The target is a bacterial two-component system response regulatory protein: MKILFIEDHPLKQAQINKFVVENFSDCQIESKNSYISGLKELIKNHSNYDVLLLDISMPNYDISSEDSGGDWMPLAGKNILKEMYLRDIPTKAIVVTMHGSFDDGTKITELDSELKKEFSDNYIGYVFYSQLNEDWKDKICQLLKTFEK

The starting antibody Fv, with each chain numbered sequentially, is: VH: DVQLQESGPSLVKPSQTLSLTCSVTGDSVTSNEWSWIRKFPGNRLEYMGFVYAGLGAAYNPSLKSRISITRDTSKNQYYLDLNSVTTEDTATYYCANYYSHYWGQGTLVTVSA VL: DIVLTQSPATLSVTPGNSVSLSCRASQSILDFLHWYQQKSHESPRLLIKYASKRVSGIPSRFSGSGSGTDFTLSINSVETEDFGMYFCQQSLIFPKTFGGGTKLEIK

The predicted pose of the binder on its target:
Amino acid sequence: MKILFIEDHPLKQAQINKFVVENFSDCQIESKNSYISGLKELIKNHSNYDVLLLDISMPNYDISSEDSGGDWMPLAGKNILKEMYLRDIPTKAIVVTMHGSFDDGTKITELDSELKKEFSDNYIGYVFYSQLNEDWKDKICQLLKTFEK
Amino acid sequence: DVQLQESGPSLVKPSQTLSLTCSVTGDSVTSNEWSWIRKFPGNRLEYMGFVYAGLGAAYNPSLKSRISITRDTSKNQYYLDLNSVTTEDTATYYCANYYSHYWGQGTLVTVSA
Amino acid sequence: DIVLTQSPATLSVTPGNSVSLSCRASQSILDFLHWYQQKSHESPRLLIKYASKRVSGIPSRFSGSGSGTDFTLSINSVETEDFGMYFCQQSLIFPKTFGGGTKLEIK
């Protein structure tokens, strides 16, 4: 199973990477840390991946000691799903979010319903990640299990 | 097919708020991207902003303090409000969706004293 | 903002001849470049998406090419119905931006 993980939060990314590699044999994870680096990889190499793990918010460009990453792309994960739809990219996607609600007051359950309606060919579901518990571990395993074979 | 139709005033006075309505048929404003685009005299096009169904909006930074895009799902409509207009806001205004695949007819709005 | 520069501003052509329209981006936009046609008194019409993908229902005489910063719309054997304005638009970096347009007119 080969995973593309588009996520800018270093601790979240590292913890999820570690857990998935430890719990799925022969799993490979490619990580990208920004909207544009994630889009570029997906457009070029989507056929190499079984599933996409996707955060909702991220900077336009990678952040480094010499680069601020440019402007922040609110709802970048939703826009990635939109670009997949427009390009007929068939990759399945799981949202991994730290937020139960978003800046416009929308709750994650409302987002889930909208993504299932709008991007039904790609979007599978979401995982609510928190550093305060381990509930995300069971959920991510449940969703990834369909790609084991 | 999806159809979009703009409606609203053709004349607005400086300093007032320009308010336009886009009526949508053949699709729901609760799905897809819904945007406003304007064309100035001299054929310059400007992407003003968009709203996703129920979640998220983005506005051109040149307009950010003046623009609002909202929707009413019960009427299947979405709206443009542009505050504090000047004569430089005179343009033909289009609503568009699906990454600008379907466009309304456009409505000319003149800002004049 | 990403600036798109279209050239030439005006193309005069006899029907039956072929033309190429240029669009240059101020920085790489990958293949996130789209072409629109706008005839007098009509709304813009999407011709080509993602630099080279012709939209369903668009005649095969229209084609697009390029990536990165340099893009071309080609029209083989221009027909009288093809005269009007042509705009390029990028969708990689928000805000989305349009080129200044090329007017295609009868010679």
């Amino acid at each position: 199973m080969k995973i593309l993980f588009i996520e800018d939060h270093p601790l979240k990314q590292a913890q999820i990477n570690k857990f998935v590699v430890e719990n799925f044999s022969d799993c490979q994870i490619e990580s990208k840390n920004s909207y544009i680096s994630g889009l570029k990889e997906l457009i070029k190499n989507h056929s190499n991946y079984d599933v996409l793990l996707l955060d909702i918010s991220m900077p336009n460009y990678d952040i480094s000691s010499e680069d601020s990453g440019g402007d922040w792309m609110p709802l970048a994960g939703k826009n990635i799903l939109k670009e997949m739809y427009l390009r007929d990219i068939p990759t399945k996607a799981i949202v991994v979010t730290m937020h139960g609600s978003f800046d416009d007051g929308t709750k994650i359950t409302e987002l889930d319903s909208e993504l299932k309606k709008e991007f039904s060919d790609n979007y599978i579901g979401y995982v609510f990640y928190s550093q305060l518990n381990e509930d995300w571990k069971d959920k991510i395993c449940q969703l990834l299990k369909t790609f084991e074979k | 097919d999806v159809q979009l139709q703009e409606s609203g005033p053709s004349l607005v006075k400086p300093s007032q708020t320009l308010s336009l309505t886009c009526s949508v048929t053949g699709d729901s404003v609760t799905s897809n991207e819904w945007s406003w685009i304007r064309k100035f005299p001299g054929n310059r096009l400007e992407y003003m902003g968009f709203v996703y169904a129920g979640l998220g909006a983005a506005y051109n930074p040149s307009l950010k303090s003046r623009i609002s895009i909202t929707r009413d799902t019960s009427k299947n409509q979405y709206y443009l409000d542009l505050n504090s207009v000047t004569t430089e806001d005179t343009a033909t205004y289009y609503c568009a969706n699906y990454y600008s695949h379907y466009w309304g007819q456009g409505t000319l709005v003149t800002v004049s004293a | 903002d990403i600036v798109l520069t279209q050239s030439p501003a005006t193309l005069s052509v006899t029907p039956g001849n072929s033309v190429s329209l240029s669009c240059r981006a101020s920085q790489s936009i990958l293949d996130f470049l789209h072409w629109y046609q706008q005839k007098s008194h009509e709304s813009p019409r999407l011709l080509i998406k993602y630099a080279s993908k012709r939209v369903s229902g668009i005649p095969s005489r229209f084609s697009g090419s390029g990536s990165g910063t340099d893009f071309t719309l080609s029209i083989n054997s221009v027909e009288t119905e093809d005269f009007g304005m042509y705009f390029c638009q990028q969708s990689l970096i928000f805000p989305k931006t349009f080129g200044g347009g090329t007017k295609l007119e009868i010679k």

All structures and binding outcomes here are computed predictions rather than measurements.

Problem: Heavy-chain Tyr52 rests against target Lys78 and hydrogen-bonds to Asn79, while light-chain Ile93 touches target Ile36 and Tyr61. What does heavy-chain Tyr52Met + light-chain Ile93Val do?

Solution: Predicted binding is about unchanged, so the starting design remains the current lead. Methionine keeps the Lys78 contact without the hydrogen bond, and valine finds no steady partner. A new hydrogen bond from light-chain Lys49 to the target's Leu86 backbone may offset the losses.

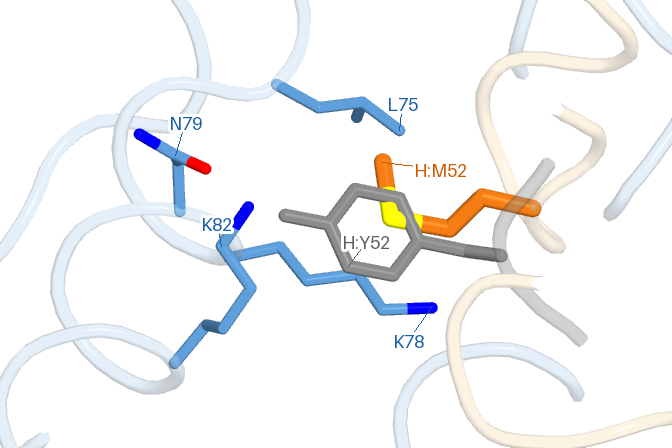
Heavy-chain Tyr52Met, old side chain gray and new orange, with target Leu75, Lys78, Asn79 and Lys82 in blue. Throughout, dashed lines are the polar contacts of just the one model drawn; only those that persist from model to model count as bonds in the text.

Problem: Heavy-chain Tyr98 and Tyr99 touch target Leu86, the latter also Lys82. Light-chain Tyr50 meets target Leu86 and Arg87 and hydrogen-bonds to Glu83, which light-chain Ser91 grazes. What about heavy-chain Tyr98Phe + Tyr99Asn with light-chain Tyr50Phe + Ser91Lys?

Solution: This step is predicted to impair binding severely. No reliable pose emerges, so the cause is uncertain, though phenylalanine lacks the hydroxyl needed to bond with Glu83.

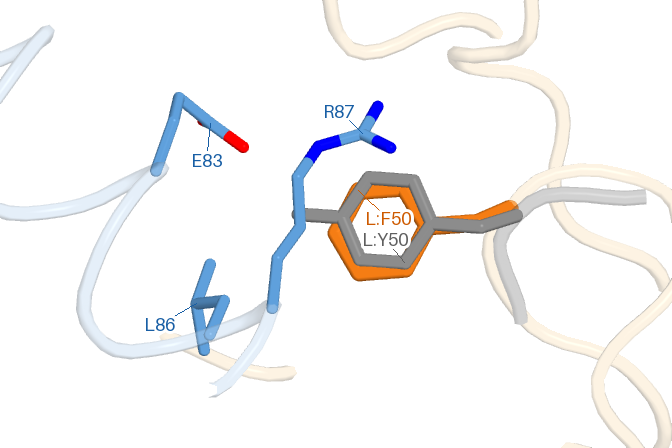
Light-chain Tyr50Phe with target Glu83, Leu86 and Arg87.

Problem: Heavy-chain Ser31 grazes target Glu118, and heavy-chain Leu55 nestles among target Leu75, Phe102 and Leu111. How does Ser31Asp + Leu55Met fare?

Solution: The pair is predicted to weaken binding. Aspartate gains a salt bridge to target Lys117, but methionine loses Phe102, and heavy-chain Asn32 loses its backbone hydrogen bond to Glu118. These losses may outweigh the bridge.

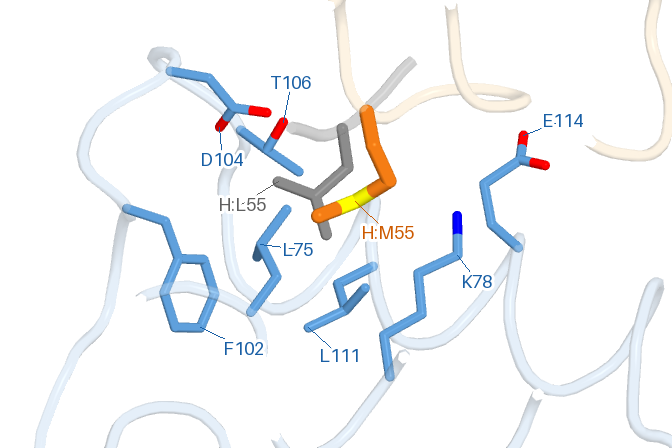
Heavy-chain Leu55Met with target Leu75, Phe102 and Leu111.

Problem: What happens with Ser31Pro alone, at that heavy-chain CDR-H1 position beside target Glu118?

Solution: The swap is predicted to improve binding and joins the current lead. Proline still only brushes Glu118, but heavy-chain Glu33 gains a salt bridge to target Lys78, and heavy-chain Tyr52 reaches target Leu115. Proline's ring may hold the loop in a useful shape.

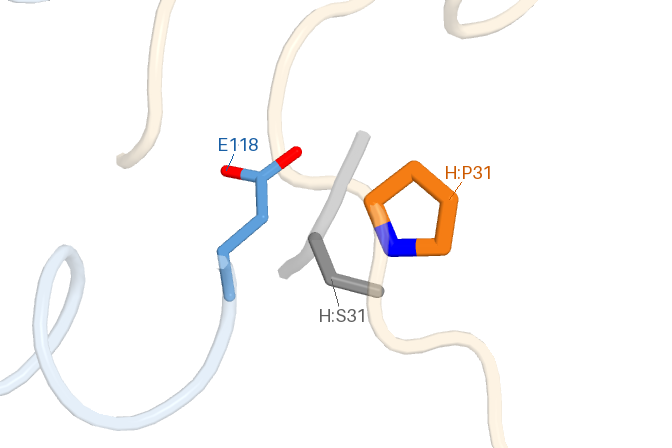
Heavy-chain Ser31Pro with target Glu118.

Problem: Heavy-chain Asn32 now hydrogen-bonds to target Glu114, and heavy-chain Leu55 touches target Thr106, Glu110 and Leu111. Light-chain Leu30 and Leu92 meet target Lys40 and Ile36, respectively. What follows from heavy-chain Asn32Gly + Leu55Tyr with light-chain Leu30Thr + Leu92Val?

Solution: Together they are predicted to weaken binding greatly, leaving no trustworthy pose. Glycine may loosen its loop and the shorter light-chain residues may pack poorly, but no single swap can be blamed.

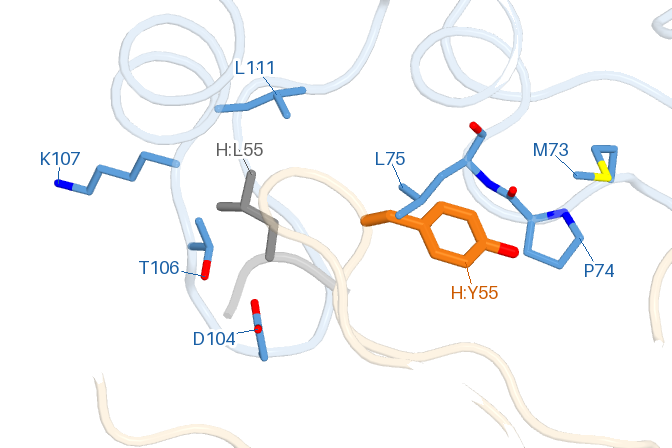
Heavy-chain Leu55Tyr, laid onto the earlier pose, with target Leu75, Thr106 and Leu111.

Problem: In CDR-H2, heavy-chain Tyr52 touches target Lys78, Leu115 and Glu118, Ala53 meets target Glu114, and Gly54 grazes target Asp104 and Thr106. Light-chain Ile93 contacts target Ile36, Asn60 and Tyr61. What of heavy-chain Tyr52Glu + Ala53Arg + Gly54Ser with light-chain Ile93Leu?

Solution: This step is predicted to strengthen binding, and all four swaps carry forward. In a shifted pose, glutamate forms salt bridges to target Lys78 and Lys82, and serine rests on Glu114. Arginine has no steady partner, and leucine makes only glancing contact. Pairing an acid with two lysines a helical turn apart plausibly helps, despite nearby Glu114, though its effect is not isolated.

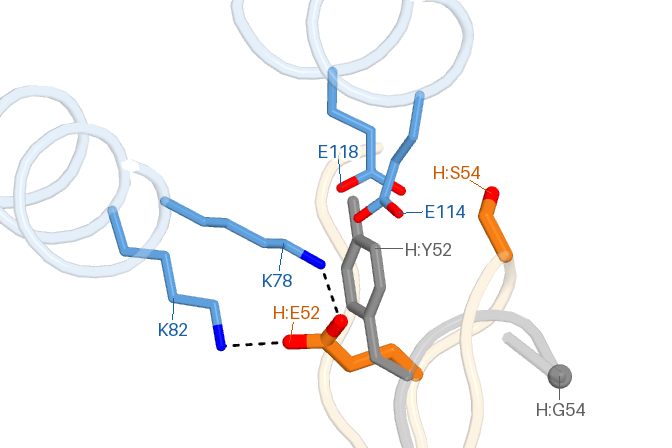
Heavy-chain Tyr52Glu + Gly54Ser with target Lys78, Lys82, Glu114 and Glu118, the old binder laid onto the new pose.

Problem: Heavy-chain Pro31 now lies against target Tyr85, Glu118 and Phe119, and light-chain Leu92 against target Ile36. What does heavy-chain Pro31Ile + light-chain Leu92Phe do?

Solution: It is predicted to impair binding sharply. Phenylalanine keeps Ile36, but isoleucine merely brushes target Lys117. The pose moves, and light-chain Phe32 loses target Ile43 and Arg87. Either lost rigidity or added bulk could be responsible.

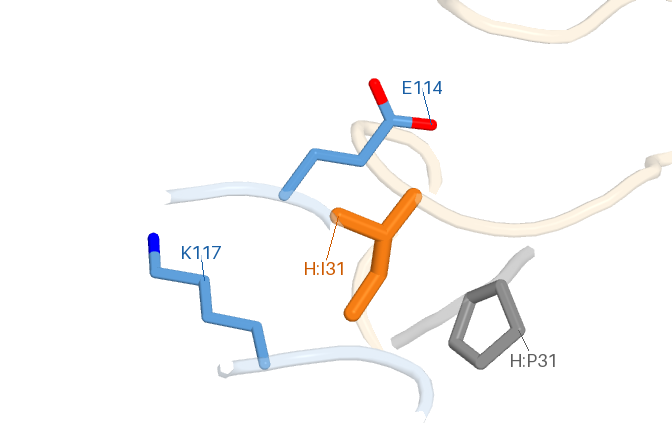
Heavy-chain Pro31Ile with target Glu114 and Lys117, the old binder laid onto the new pose.

Problem: Light-chain Asp31 forms a salt bridge with target Arg87, and light-chain Leu92 touches target Ile36. How does Asp31Glu + Leu92Ile fare?

Solution: These conservative swaps are predicted to weaken binding greatly. Both contacts survive, so they do not explain the result, although the shifted pose suggests that side-chain length or branching matters.

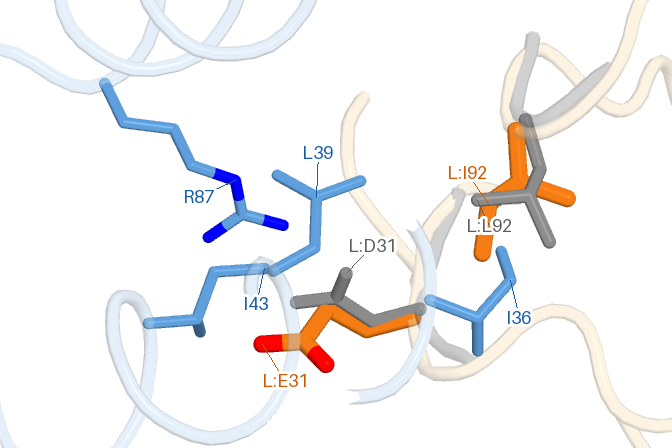
Light-chain Asp31Glu + Leu92Ile with target Ile36, Leu39, Ile43 and Arg87.

Problem: Heavy-chain Leu55 now touches target Lys78 and Glu114, while light-chain Asp31 pairs with target Arg87. What about heavy-chain Leu55Val + light-chain Asp31Glu?

Solution: The combination is predicted to impair binding severely. With no dependable pose, the effects of the shorter valine and longer glutamate cannot be traced.

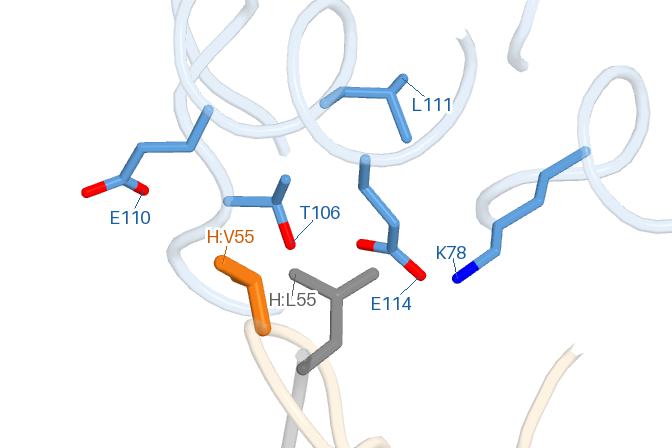
Heavy-chain Leu55Val with target Lys78, Leu111 and Glu114.

Problem: Heavy-chain Phe50 grazes target Lys82. Light-chain Gln27, Asp31 and Tyr50 make polar contacts with target Tyr61, Arg87 and Glu83, respectively. What comes of heavy-chain Phe50Tyr with light-chain Gln27Tyr + Asp31Glu + Tyr50Trp?

Solution: This set is predicted to weaken binding substantially. The Arg87 salt bridge persists and tryptophan covers target Leu86 and Arg87, but the hydrogen bonds to Tyr61 and Glu83 disappear. Their loss may contribute, as may Asp31Glu, now shared by three unfavorable steps.

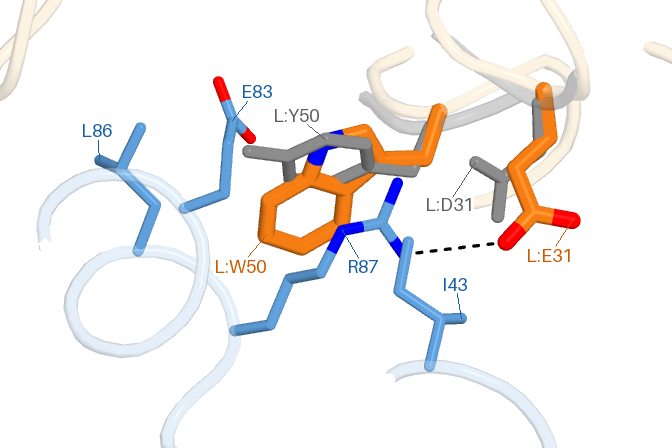
Light-chain Asp31Glu + Tyr50Trp with target Ile43, Glu83, Leu86 and Arg87.

Problem: With heavy-chain Pro31 against target Tyr85, Glu118 and Phe119, what does Pro31Val do alone?

Solution: Valine is predicted to impair binding. It only skims Glu118 as the pose shifts, suggesting that proline supplies a shape or backbone restraint that hydrophobicity cannot replace.

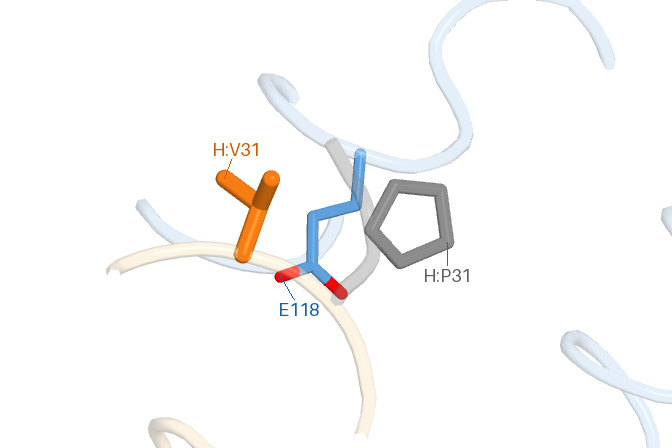
Heavy-chain Pro31Val with target Glu118, the old binder laid onto the new pose.

Problem: Light-chain Phe32 sits among target Leu39, Ile43, Glu83 and Arg87. What is the effect of Phe32Lys?

Solution: The swap is predicted to weaken binding greatly. Lysine gains a salt bridge to Glu83 and a hydrogen bond to target Tyr35, yet loses the other three contacts. Those bonds probably cannot repay removing a ring and burying a charge in a partly hydrophobic site.

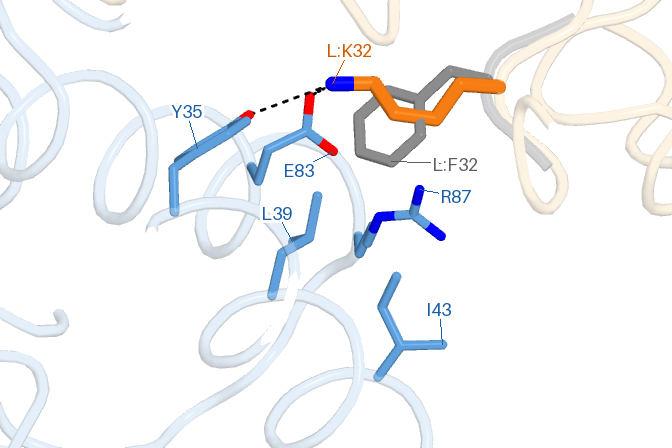
Light-chain Phe32Lys with target Tyr35, Leu39, Ile43, Glu83 and Arg87.

Problem: Heavy-chain Glu33 forms a salt bridge with target Lys82, and heavy-chain Tyr99 touches target Tyr85 and Leu86. How does Glu33Asp + Tyr99Gln fare?

Solution: The pair is predicted to improve binding and enters the current lead. Aspartate keeps the bridge, despite lying near target Glu118, and glutamine keeps Leu86. Heavy-chain Pro31 moves onto Lys82 and Leu86, and heavy-chain Asn32 regains its backbone hydrogen bond to Glu118. The smaller side chains may let CDR-H1 settle better.

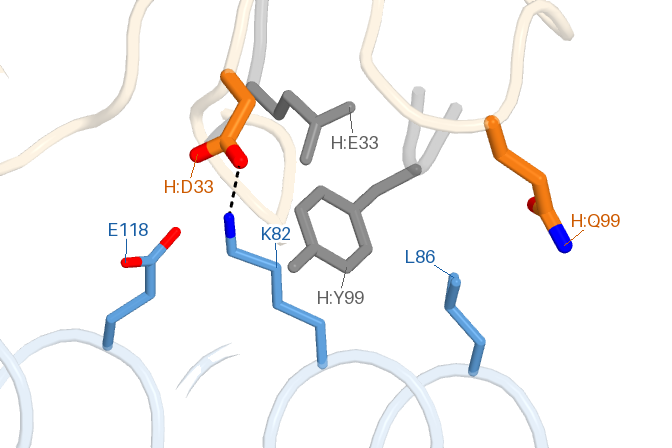
Heavy-chain Glu33Asp + Tyr99Gln with target Lys82, Leu86 and Glu118, the old binder laid onto the new pose.

Problem: Heavy-chain Gln99 touches target Leu86. Light-chain Leu30 meets target Lys40, Phe32 meets target Leu39, Ile43, Glu83 and Arg87, and Leu93 meets target Asn60 and Tyr61. What of heavy-chain Gln99Val with light-chain Leu30Glu + Phe32Tyr + Leu93Met?

Solution: This step is predicted to impair binding sharply. In a shifted pose, valine keeps Leu86, but glutamate hardly reaches Lys40, tyrosine retains only Glu83, and methionine has no steady contact. Eroded light-chain packing is a likely cause.

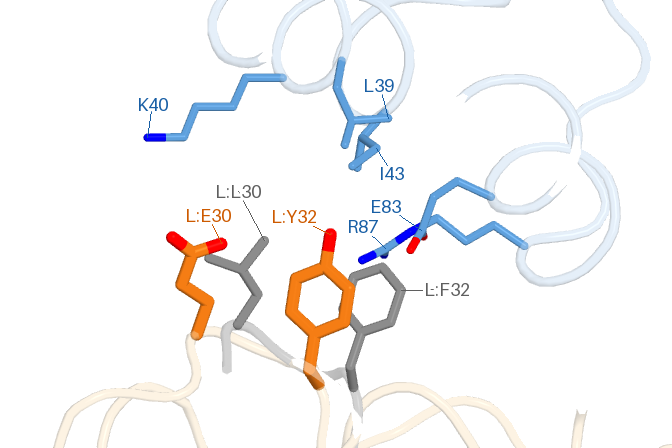
Light-chain Leu30Glu + Phe32Tyr with target Leu39, Lys40, Ile43, Glu83 and Arg87.

Problem: Heavy-chain Ser54 hydrogen-bonds to target Lys78 and rests on Glu114. What does Ser54Tyr do?

Solution: Tyrosine is predicted to weaken binding greatly. It keeps Glu114 but loses the hydrogen bond, and CDR-H1 loses contacts with target Tyr85 and Leu86 as the pose moves. The ring is probably too bulky here.

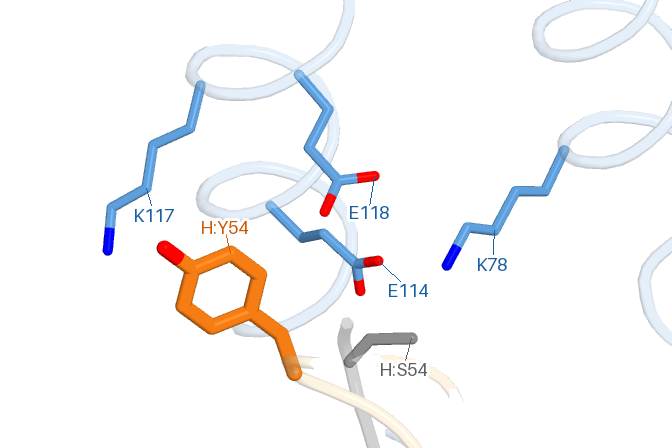
Heavy-chain Ser54Tyr with target Lys78, Glu114, Lys117 and Glu118.

Problem: Heavy-chain Tyr98 lies against target Lys82 and Leu86, and light-chain Asp31 pairs with target Arg87. What follows from heavy-chain Tyr98Met + light-chain Asp31Asn?

Solution: The two are predicted to impair binding severely, and no convincing pose remains. Losing the aromatic ring, the charge facing Arg87, or both may be the reason.

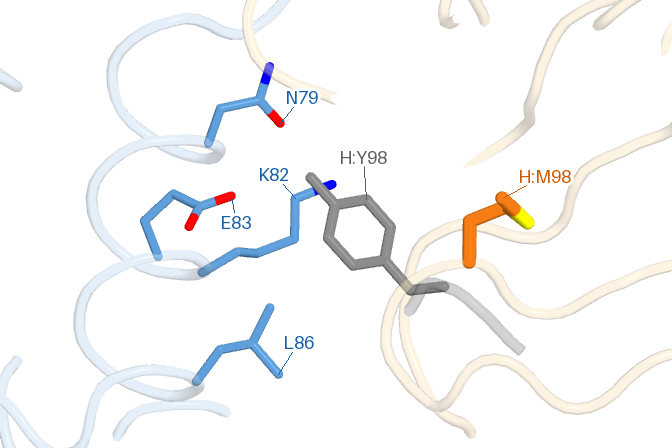
Heavy-chain Tyr98Met with target Asn79, Lys82, Glu83 and Leu86.

The best design carries heavy-chain Ser31Pro + Glu33Asp + Tyr52Glu + Ala53Arg + Gly54Ser + Tyr99Gln and light-chain Ile93Leu. Its interface is confidently modelled, and it is predicted to bind far better than the starting design.

Its sequence is: VH: DVQLQESGPSLVKPSQTLSLTCSVTGDSVTPNDWSWIRKFPGNRLEYMGFVERSLGAAYNPSLKSRISITRDTSKNQYYLDLNSVTTEDTATYYCANYQSHYWGQGTLVTVSA VL: DIVLTQSPATLSVTPGNSVSLSCRASQSILDFLHWYQQKSHESPRLLIKYASKRVSGIPSRFSGSGSGTDFTLSINSVETEDFGMYFCQQSLLFPKTFGGGTKLEIK

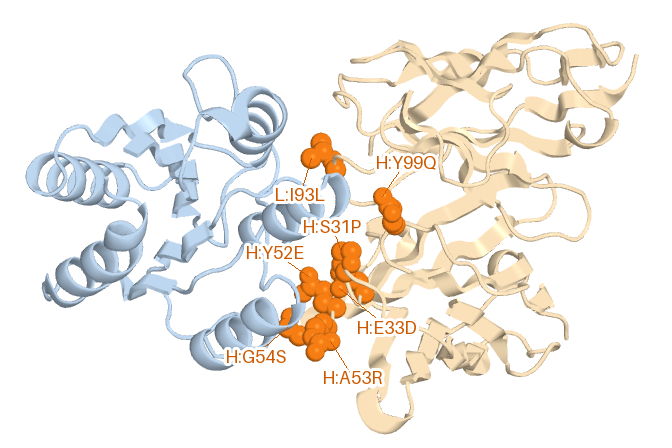
The final complex, target pale blue and binder pale orange, with side chains that differ from the start as orange spheres.

The predictions favor acids at heavy-chain positions 33 and 52, facing the target's Lys78 and Lys82 patch. They also favor proline at heavy-chain 31 and a small hydrogen-bonding residue at heavy-chain 54, both supported by single swaps. In the final model, heavy-chain Arg53 pairs with target Glu114, while heavy-chain Tyr98 and Gln99 cover target Leu86.

Among light-chain positions, the clearest preference is phenylalanine at 32, against target Leu39 and Ile43. Combined swaps also suggest keeping light-chain Asp31 for target Arg87, light-chain Tyr50 for target Glu83, and light-chain Leu30 and Leu92 for target Lys40 and Ile36.

The predictions argue against a bulky ring at heavy-chain 54, a branched replacement for heavy-chain Pro31, lysine at light-chain 32 and, less certainly, a longer or neutral residue at light-chain 31. They also disfavor gaining a salt bridge at the cost of the packing around light-chain Phe32.